# An antibody Fv against a HigA family antidote protein

## The covered surface

The binder covers a patch of helices and loops on a bacterial addiction module antidote protein of the HigA family. Hydrophobic helical side chains lie beside several glutamates, and the N-terminal loop brings a methionine and an arginine to the same surface. All structures and outcomes here are computed rather than measured, so each effect on binding is a prediction.

Target sequence: MVKNGMRPVHPGEILLEEFMKASAPPINANTLAKALEVPANRITAIIKGQRGITGDTAVRLAAFFNTTAEFWMNLQNAYDLCLAQRALPEKIRKHIEEKRGLLVSA

Starting Fv: VH: EVQLVQSGAEVKKPGSSVKVSCKASGYTFDLRYLSWVRQAPGQGLEWMGEIDLGDGDTYYAQKFQGRVTITADESTSTAYMELSSLRSEDTAVYYCARKKSLMSPFEYWGQGTLVTVSS VL: NFMLTQPHSVSESPGKTVTISCTRSSGDILDYKVQWYQQRPGSAPTTVIYRNSNRPSGVPDRFSGSIDSSSNSASLTISGLKTEDEADYYCQSGQLLEPVVVFGGGTKLTVL

In silico complex, binder last:
Amino acid sequence: MVKNGMRPVHPGEILLEEFMKASAPPINANTLAKALEVPANRITAIIKGQRGITGDTAVRLAAFFNTTAEFWMNLQNAYDLCLAQRALPEKIRKHIEEKRGLLVSA
Amino acid sequence: EVQLVQSGAEVKKPGSSVKVSCKASGYTFDLRYLSWVRQAPGQGLEWMGEIDLGDGDTYYAQKFQGRVTITADESTSTAYMELSSLRSEDTAVYYCARKKSLMSPFEYWGQGTLVTVSS
Amino acid sequence: NFMLTQPHSVSESPGKTVTISCTRSSGDILDYKVQWYQQRPGSAPTTVIYRNSNRPSGVPDRFSGSIDSSSNSASLTISGLKTEDEADYYCQSGQLLEPVVVFGGGTKLTVL
Repeated sequence: MVKNGMRPVHPGEILLEEFMKASAPPINANTLAKALEVPANRITAIIKGQRGITGDTAVRLAAFFNTTAEFWMNLQNAYDLCLAQRALPEKIRKHIEEKRGLLVSA
Repeated sequence: EVQLVQSGAEVKKPGSSVKVSCKASGYTFDLRYLSWVRQAPGQGLEWMGEIDLGDGDTYYAQKFQGRVTITADESTSTAYMELSSLRSEDTAVYYCARKKSLMSPFEYWGQGTLVTVSS
Repeated sequence: NFMLTQPHSVSESPGKTVTISCTRSSGDILDYKVQWYQQRPGSAPTTVIYRNSNRPSGVPDRFSGSIDSSSNSASLTISGLKTEDEADYYCQSGQLLEPVVVFGGGTKLTVL
């Protein structure tokens, strides 16, 4: 069975595809930014994957789209962990685990 | 107009496998996700799994993990669901259904394929 | 993992109003949009409500959907019941981590 090789899903992709484009009518970045009372470049950077979702943004999105703020923060957390795990070279991960056995006596 | 046409009804013996096809026609560019959903006689809808046609990734319900395989052939616009180690409780109508995004409704459904498992 | 619980059956007279509930066992109902499907015998399901409260073109405005976050539930309300509304109704939700899609157990609506 081939393992799922899915790339990390940036929270900005979820915002764009599942909330902005899925609205009737669709909501563009400028309209959303005005509704959230934030600069437009914050929204465009998020949907382009160039900026993460902070607690401030999460609370504003939750209020506007009627989700929990935790929904957005959990997406960001999952993305950050996925990226960090993929970036950690296997050799270094193994060296760290060996140090645990030597230093933590577990 | 989008249509999903499935392969015909099948009668199978316990322990065997079945492979159901789902061929799409019409404009399906925006219908990124394809799920297989089954319904036993007199019972409810049961999601089996889904393929993301954009990247080929698959997701399976835990109940079917290890028994179900979902594949797609882009060149023929056809998806497949294969269920192995069939039992009598696998007797059901099997649907393919497509949606635009993860939180969208299943907008198009195939006509359903009856699979009967009996000795 | 979570379940969506619906009443097994409901019945009501023509012209009256019925509400079908759909309760999510874990995770917040607000965080993944709820769809509602109608299924008549021998046919594939069709969408009557999507993304909590929207109606597809061709679905009468007597169908409405709502969310109650305090009970972690969604509801399908059908007013002015007609005999043609007699069908099975399924709610559907999910999550971005598995399981991706979950259907409720279904509700048989009888119009007497």

Binder residues carry H: for the heavy chain or L: for the light chain, while target residues have no prefix. Numbering is sequential along each chain. Each design is made from the running best, initially the starting Fv, and compared with it.

## CDR-H3 at Glu18 and the phenylalanines

The first design carries H:p.Met103Arg. The methionine rests against Glu18, Phe19 and Phe71, and its backbone hydrogen-bonds to Glu18. Once this edit is introduced, the Fv is predicted to become a weaker binder. The arginine adds a hydrogen bond to the Glu18 backbone but leaves Phe71. The pose shifts, and L:Arg51 loses its own bond to that backbone. A charge is probably unwelcome beside two phenylalanines, and new contacts elsewhere with Arg7 and Asn66 do not compensate.

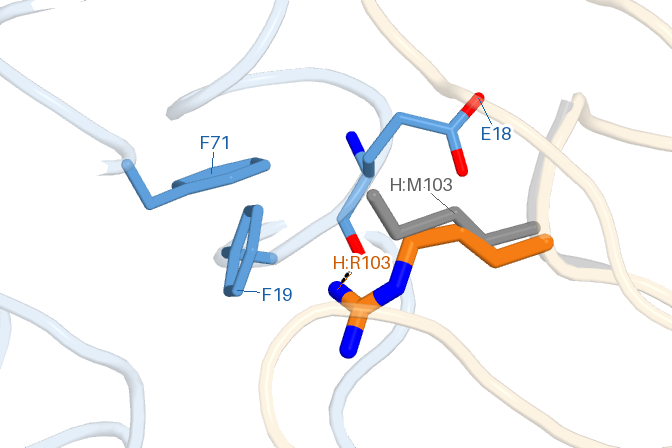
H:p.Met103Arg, with the old side chain in gray, the new one in orange, and target residues Glu18, Phe19 and Phe71 in blue. These views use one predicted model apiece and draw its polar contacts as dashes; the discussion ignores those that don't recur across predictions.

H:p.Met103Phe offers the methionine's three partners an aromatic ring. The computed verdict is essentially unchanged binding. Phenylalanine touches all three and keeps the backbone hydrogen bond, which suggests that one nonpolar side chain can stand in for another here.

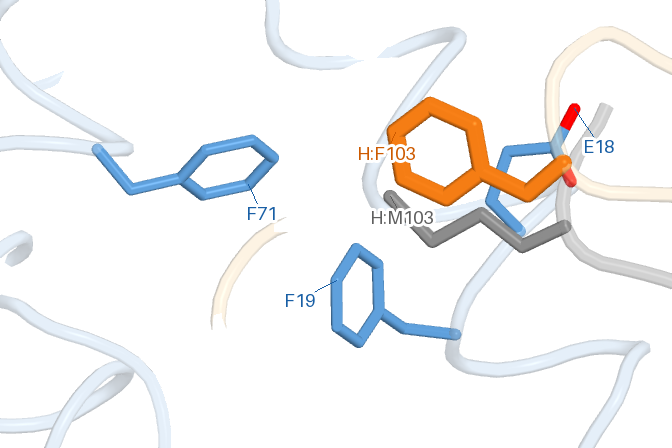
H:p.Met103Phe beside Glu18, Phe19 and Phe71.

H:p.Met103Ala cuts the side chain lying against those residues back to a methyl group. If tested, it should come out about level with the running best. Only the backbone bond survives, but in a shifted pose L:Leu96 trades Ile14 for Glu18 and Phe19, and L:Leu97 reaches Ala78. The light chain may thus make up for the missing bulk. The methionine stays.

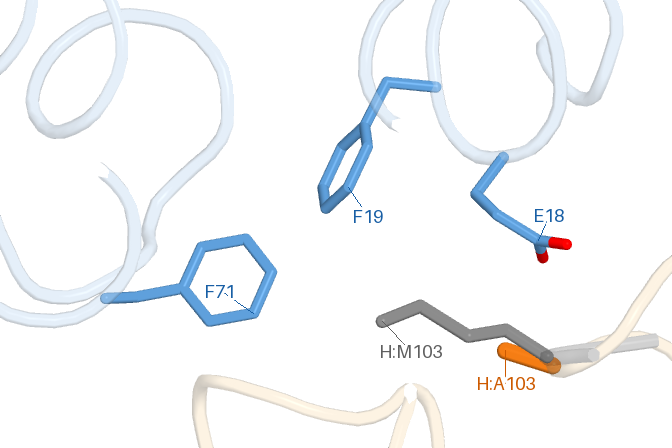
H:p.Met103Ala with Glu18, Phe19 and Phe71.

## The second CDRs and the target's loops

H:p.Tyr59Leu replaces a CDR-H2 tyrosine that lies against Met6. Adding this edit should make binding little different. The leucine touches Asn4 instead, and L:Arg51 gains a salt bridge with Glu18. The contacts exchanged appear to be of similar worth, and the edit is not kept.

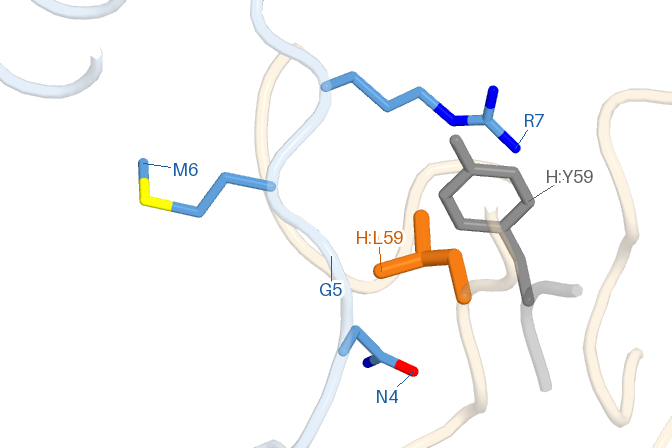
H:p.Tyr59Leu near Asn4, Gly5, Met6 and Arg7.

In CDR-L2, L:p.Arg51Tyr replaces an arginine that touches Ala22 and hydrogen-bonds to the Glu18 backbone. If this edit were made, binding would probably be unaffected. Tyrosine keeps the Ala22 contact without the hydrogen bond, so that bond seems dispensable. The starting Fv remains the running best.

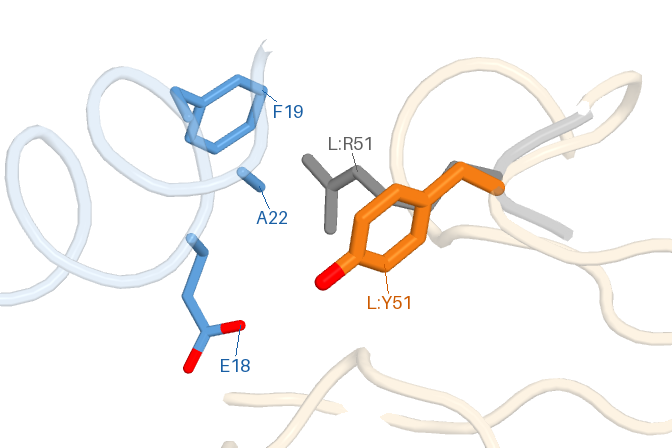
L:p.Arg51Tyr with Glu18, Phe19 and Ala22.

## CDR-H1 and Glu13

H:p.Asp30Thr changes a CDR-H1 aspartate that has no lasting contact with the target. Once it is introduced, the Fv becomes a tighter binder in the prediction. The threonine makes no lasting contact either, so the contacts do not explain the gain, although removing a negative charge might ease the approach to a glutamate-rich helix. This design becomes the running best.

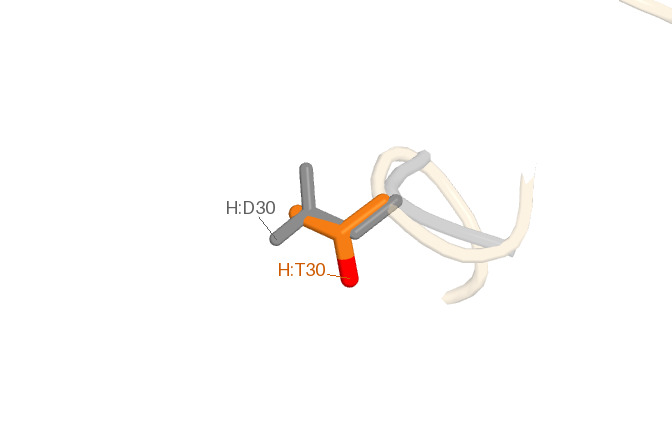
H:p.Asp30Thr, with no target residue close enough to be drawn.

Two positions along, H:p.Arg32His replaces an arginine that forms a salt bridge with Glu13. The predicted verdict is greatly reduced binding. Histidine finds no stable partner on the target. Being shorter and mostly uncharged at neutral pH, it probably lacks both the reach and the charge to pair with the glutamate.

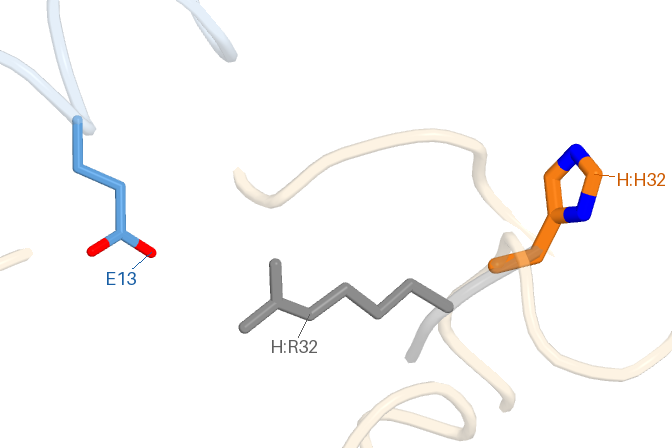
H:p.Arg32His opposite Glu13.

H:p.Arg32Ser + H:p.Tyr33Arg replaces the same partner of Glu13 and puts an arginine next door, where the tyrosine has no regular target contact. If tested, the pair should come out behind the running best. Neither new residue engages the target consistently, the pose moves, and L:Leu96 leaves Ile14. The neighbouring arginine does not recover the salt bridge, though the cost cannot be divided between the edits.

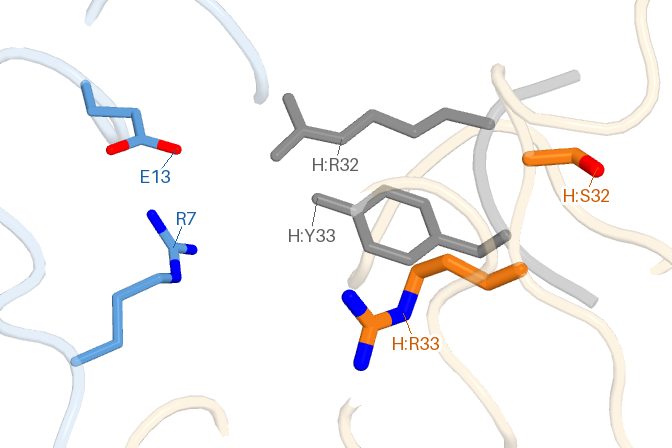
H:p.Arg32Ser + H:p.Tyr33Arg with Arg7 and Glu13.

## The N-terminal loop and adjoining helices

H:p.Tyr59Trp enlarges the CDR-H2 tyrosine, which in the running best now leans on Arg7. Adding it should leave binding about the same. Tryptophan only grazes Val2, while H:Asp55 picks up a salt bridge with Arg7. Taken with the leucine result, this suggests a tolerant position, and the tyrosine stays.

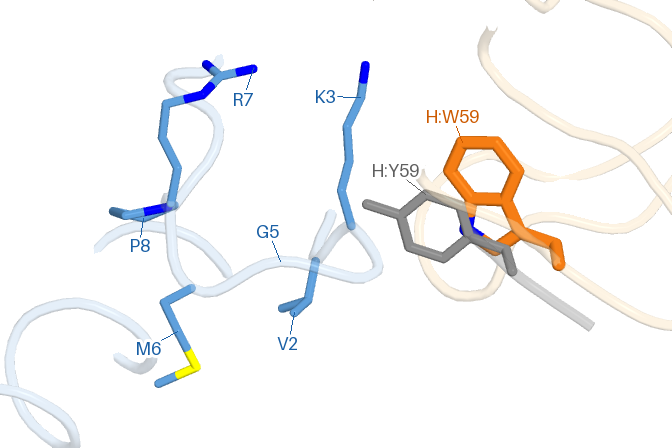
H:p.Tyr59Trp among Val2, Lys3, Gly5, Met6, Arg7 and Pro8.

H:p.Arg32His + L:p.Leu96Trp alters both chains. The arginine pairs with Glu13, while the CDR-L3 leucine sits against Ile14 and Phe71 and hydrogen-bonds through its backbone to Arg7. If these edits were made, binding would probably be severely compromised. The complex cannot be modelled reliably, so the new contacts are unknown. Because the histidine alone already brings a large predicted loss, the tryptophan cannot be judged from this design.

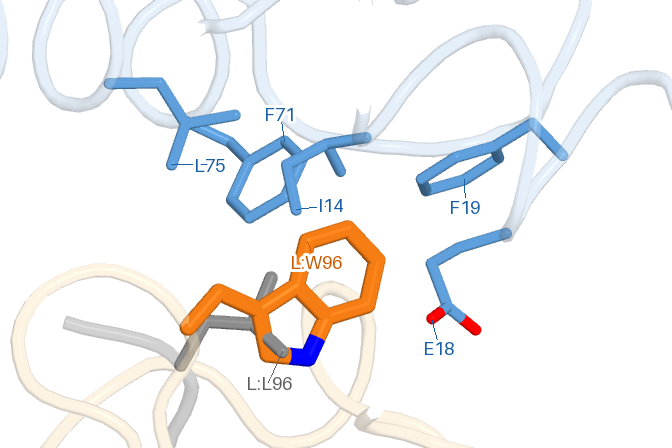
L:p.Leu96Trp with Ile14, Glu18, Phe19, Phe71 and Leu75.

Also in CDR-L3, L:p.Glu98Val replaces a glutamate resting on Met6. The modelled verdict is no real change in binding. Valine merely brushes Gly5 and Met6, implying that neither the glutamate's charge nor its length matters much here. The edit is not carried forward.

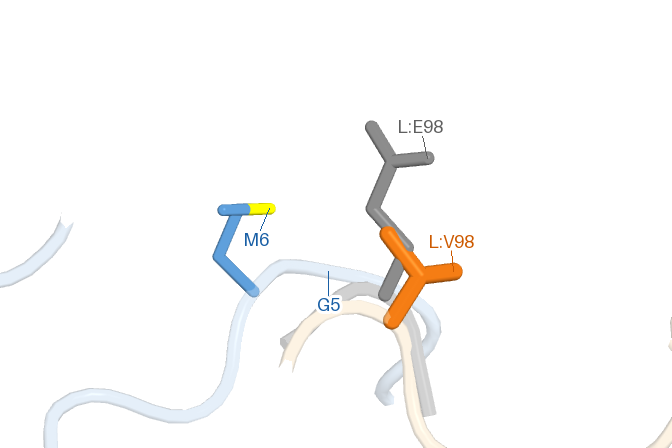
L:p.Glu98Val beside Gly5 and Met6.

H:p.Arg32Gly + H:p.Tyr33Thr puts small residues in place of the arginine paired with Glu13 and its unengaged neighbour. If tested, this design should rank below the running best. Glycine makes no lasting contact, and threonine only skims Arg7. Elsewhere, H:Leu102 loses its packing against Glu18 and L:Arg51 meets Ala22. The missing salt bridge is again the likeliest cause, though the contacts do not explain why the serine and glycine pairs cost less than histidine alone.

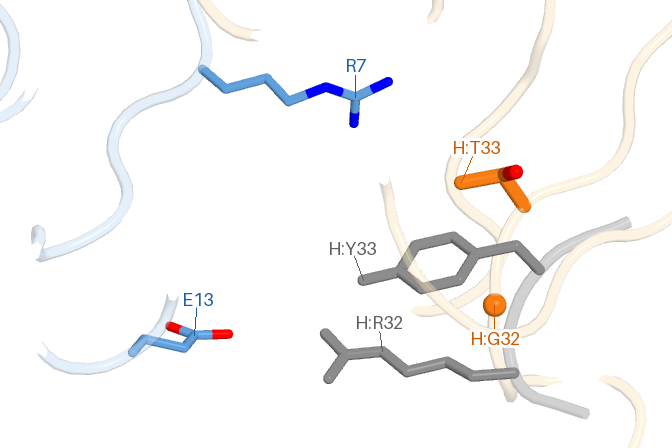
H:p.Arg32Gly + H:p.Tyr33Thr with Arg7 and Glu13.

## The light chain from Asn66 to Ala78

L:p.Leu30Arg + L:p.Leu97Pro replaces two leucines. L:Leu30 in CDR-L1 lightly touches Asn66 and Thr67, while L:Leu97 in CDR-L3 lies against Leu75 and Ala78 and shares a backbone-to-backbone hydrogen bond with Arg7. Adding both edits should make binding tighter.

The arginine settles against Asn66, and the proline keeps only Ala78. As the pose shifts, H:Asp55 forms a salt bridge with Arg7, H:Asp57 meets Met6, and L:Arg51 meets Ala22. Arginine may suit the polar target loop better than leucine, and proline may stiffen CDR-L3, but neither can be credited alone. Both enter the running best, joining H:Thr30.

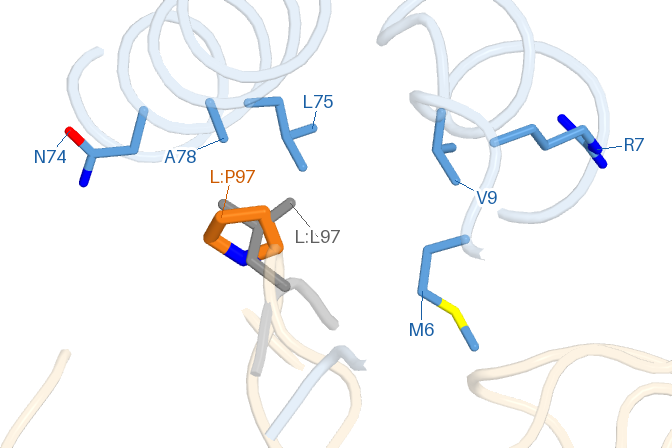
L:p.Leu97Pro with Met6, Arg7, Val9, Asn74, Leu75 and Ala78.

## CDR-H2 around Arg7

H:p.Asp55Tyr replaces the CDR-H2 aspartate that has just paired with Arg7. If this edit were made, binding would probably be improved. The tyrosine lies against Arg7, and L:Pro97 gains contacts with Asn74 and Leu75. An aromatic ring can accommodate arginine through cation–π attraction, and with H:Asp52 and H:Asp57 available to balance the charge, a ring may offer more than a third carboxylate. This design becomes the running best.

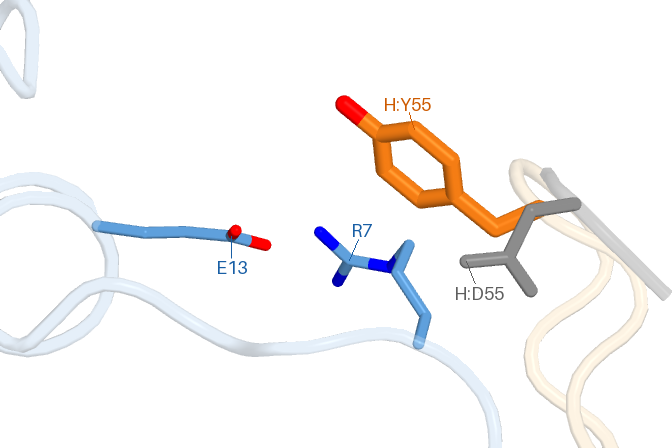
H:p.Asp55Tyr with Arg7 and Glu13.

H:p.Asp52Arg reverses the charge of another salt-bridge partner of Arg7. Once it is introduced, the Fv is expected to bind more weakly. The new arginine sits close to Arg7 and pairs with Glu13, while H:Arg32 loses its bridge to Glu13 and its proximity to Arg7. L:Pro97 also leaves Asn74. The edit probably sacrifices an attraction to Arg7 only to take over a pairing that the binder already has.

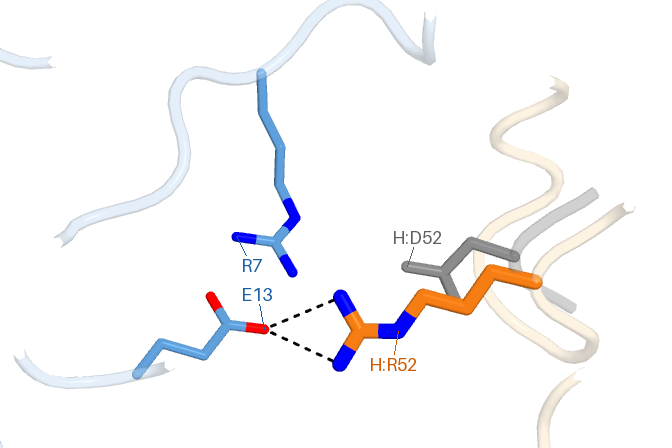
H:p.Asp52Arg near Arg7 and Glu13.

H:p.Asp57Glu adds one methylene to the other aspartate bridging to Arg7. The computed verdict is much the same binding. In place of the salt bridge, glutamate lies along Met6 and Arg7 and hydrogen-bonds to the Arg7 backbone. The trade appears even, and the aspartate stays.

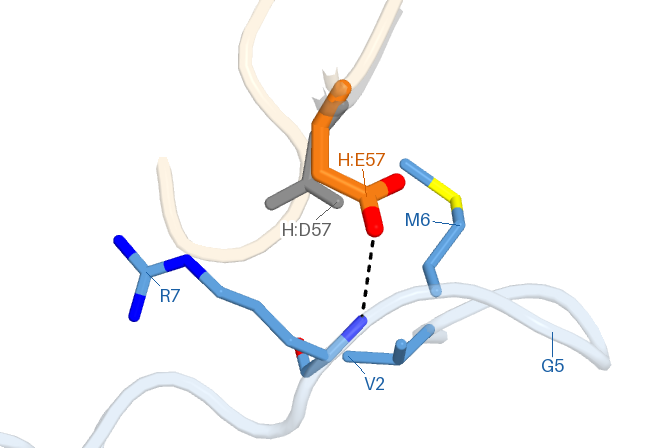
H:p.Asp57Glu beside Val2, Gly5, Met6 and Arg7.

## CDR-H3 and CDR-L3

H:p.Met103Lys returns to the methionine that rests on Glu18, Phe19 and Phe71. If tested, it should come out far behind the running best. Lysine keeps the backbone bond and the contacts with Glu18 and Phe19 but loses Phe71, which L:Tyr32 now touches. Since alanine gives up Phe71 without penalty in the starting Fv, the likelier cost is burying a charge among nonpolar groups, as with arginine.

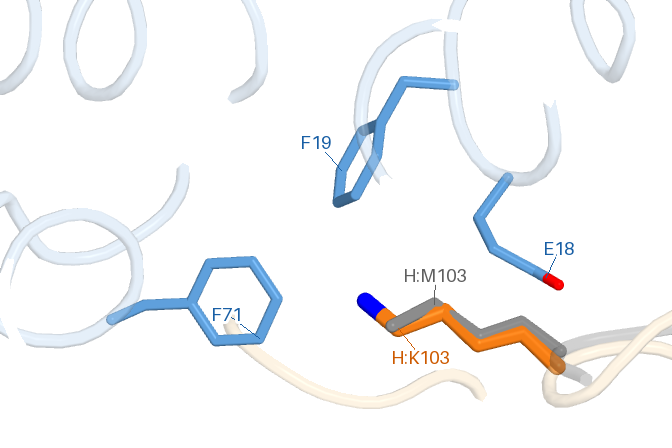
H:p.Met103Lys with Glu18, Phe19 and Phe71.

L:p.Val100Ala trims a CDR-L3 valine that makes no consistent contact with the target. Adding it should make no appreciable difference to binding. Alanine is equally unengaged, so the loop apparently tolerates the smaller side chain. The edit is not kept.

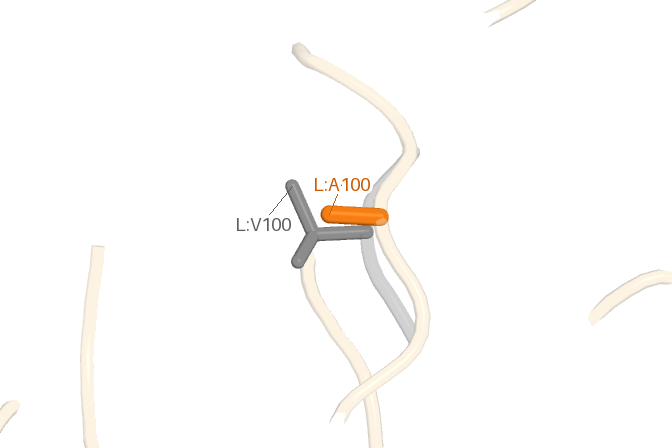
L:p.Val100Ala, with no target residue near enough to be shown.

## The interface as a whole

The best design overall carries H:p.Asp30Thr + H:p.Asp55Tyr + L:p.Leu30Arg + L:p.Leu97Pro. It is predicted to bind far better than the starting Fv, and its interface is modelled with confidence.

Final Fv: VH: EVQLVQSGAEVKKPGSSVKVSCKASGYTFTLRYLSWVRQAPGQGLEWMGEIDLGYGDTYYAQKFQGRVTITADESTSTAYMELSSLRSEDTAVYYCARKKSLMSPFEYWGQGTLVTVSS VL: NFMLTQPHSVSESPGKTVTISCTRSSGDIRDYKVQWYQQRPGSAPTTVIYRNSNRPSGVPDRFSGSIDSSSNSASLTISGLKTEDEADYYCQSGQLPEPVVVFGGGTKLTVL

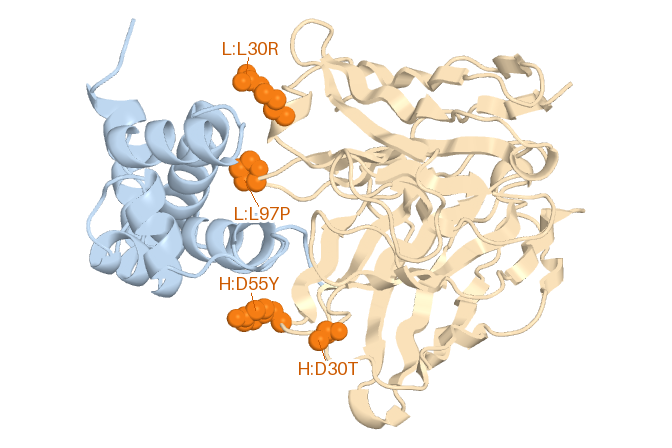
The whole final complex, with the target in pale blue, the binder in pale orange, and side chains that differ from the start as orange spheres.

The predictions favor a binder that meets Glu13 with an arginine at H:32 and surrounds Arg7 with an aspartate at H:52, a tyrosine at H:55 and either acidic residue at H:57. CDR-H3 holds Glu18 through H:Ser101 and the backbones of H:Leu102 and H:Met103. Beside Phe19 and Phe71, position H:103 does best with a nonpolar side chain, whose size matters little.

In the favored light chain, L:Asp31 hydrogen-bonds to Thr68, L:Leu96 covers Ile14 and Phe71, L:Arg30 meets Asn66, and L:Pro97 lies on Asn74, Leu75 and Ala78. The support for that arginine and proline applies only to the pair. Threonine is preferred to aspartate at H:30 despite having no steady contact, while H:59, L:51, L:98 and L:100 tolerate the edits tried. The changes the predictions warn against are replacing H:Arg32, reversing the charge at H:52, and placing a positive charge at H:103.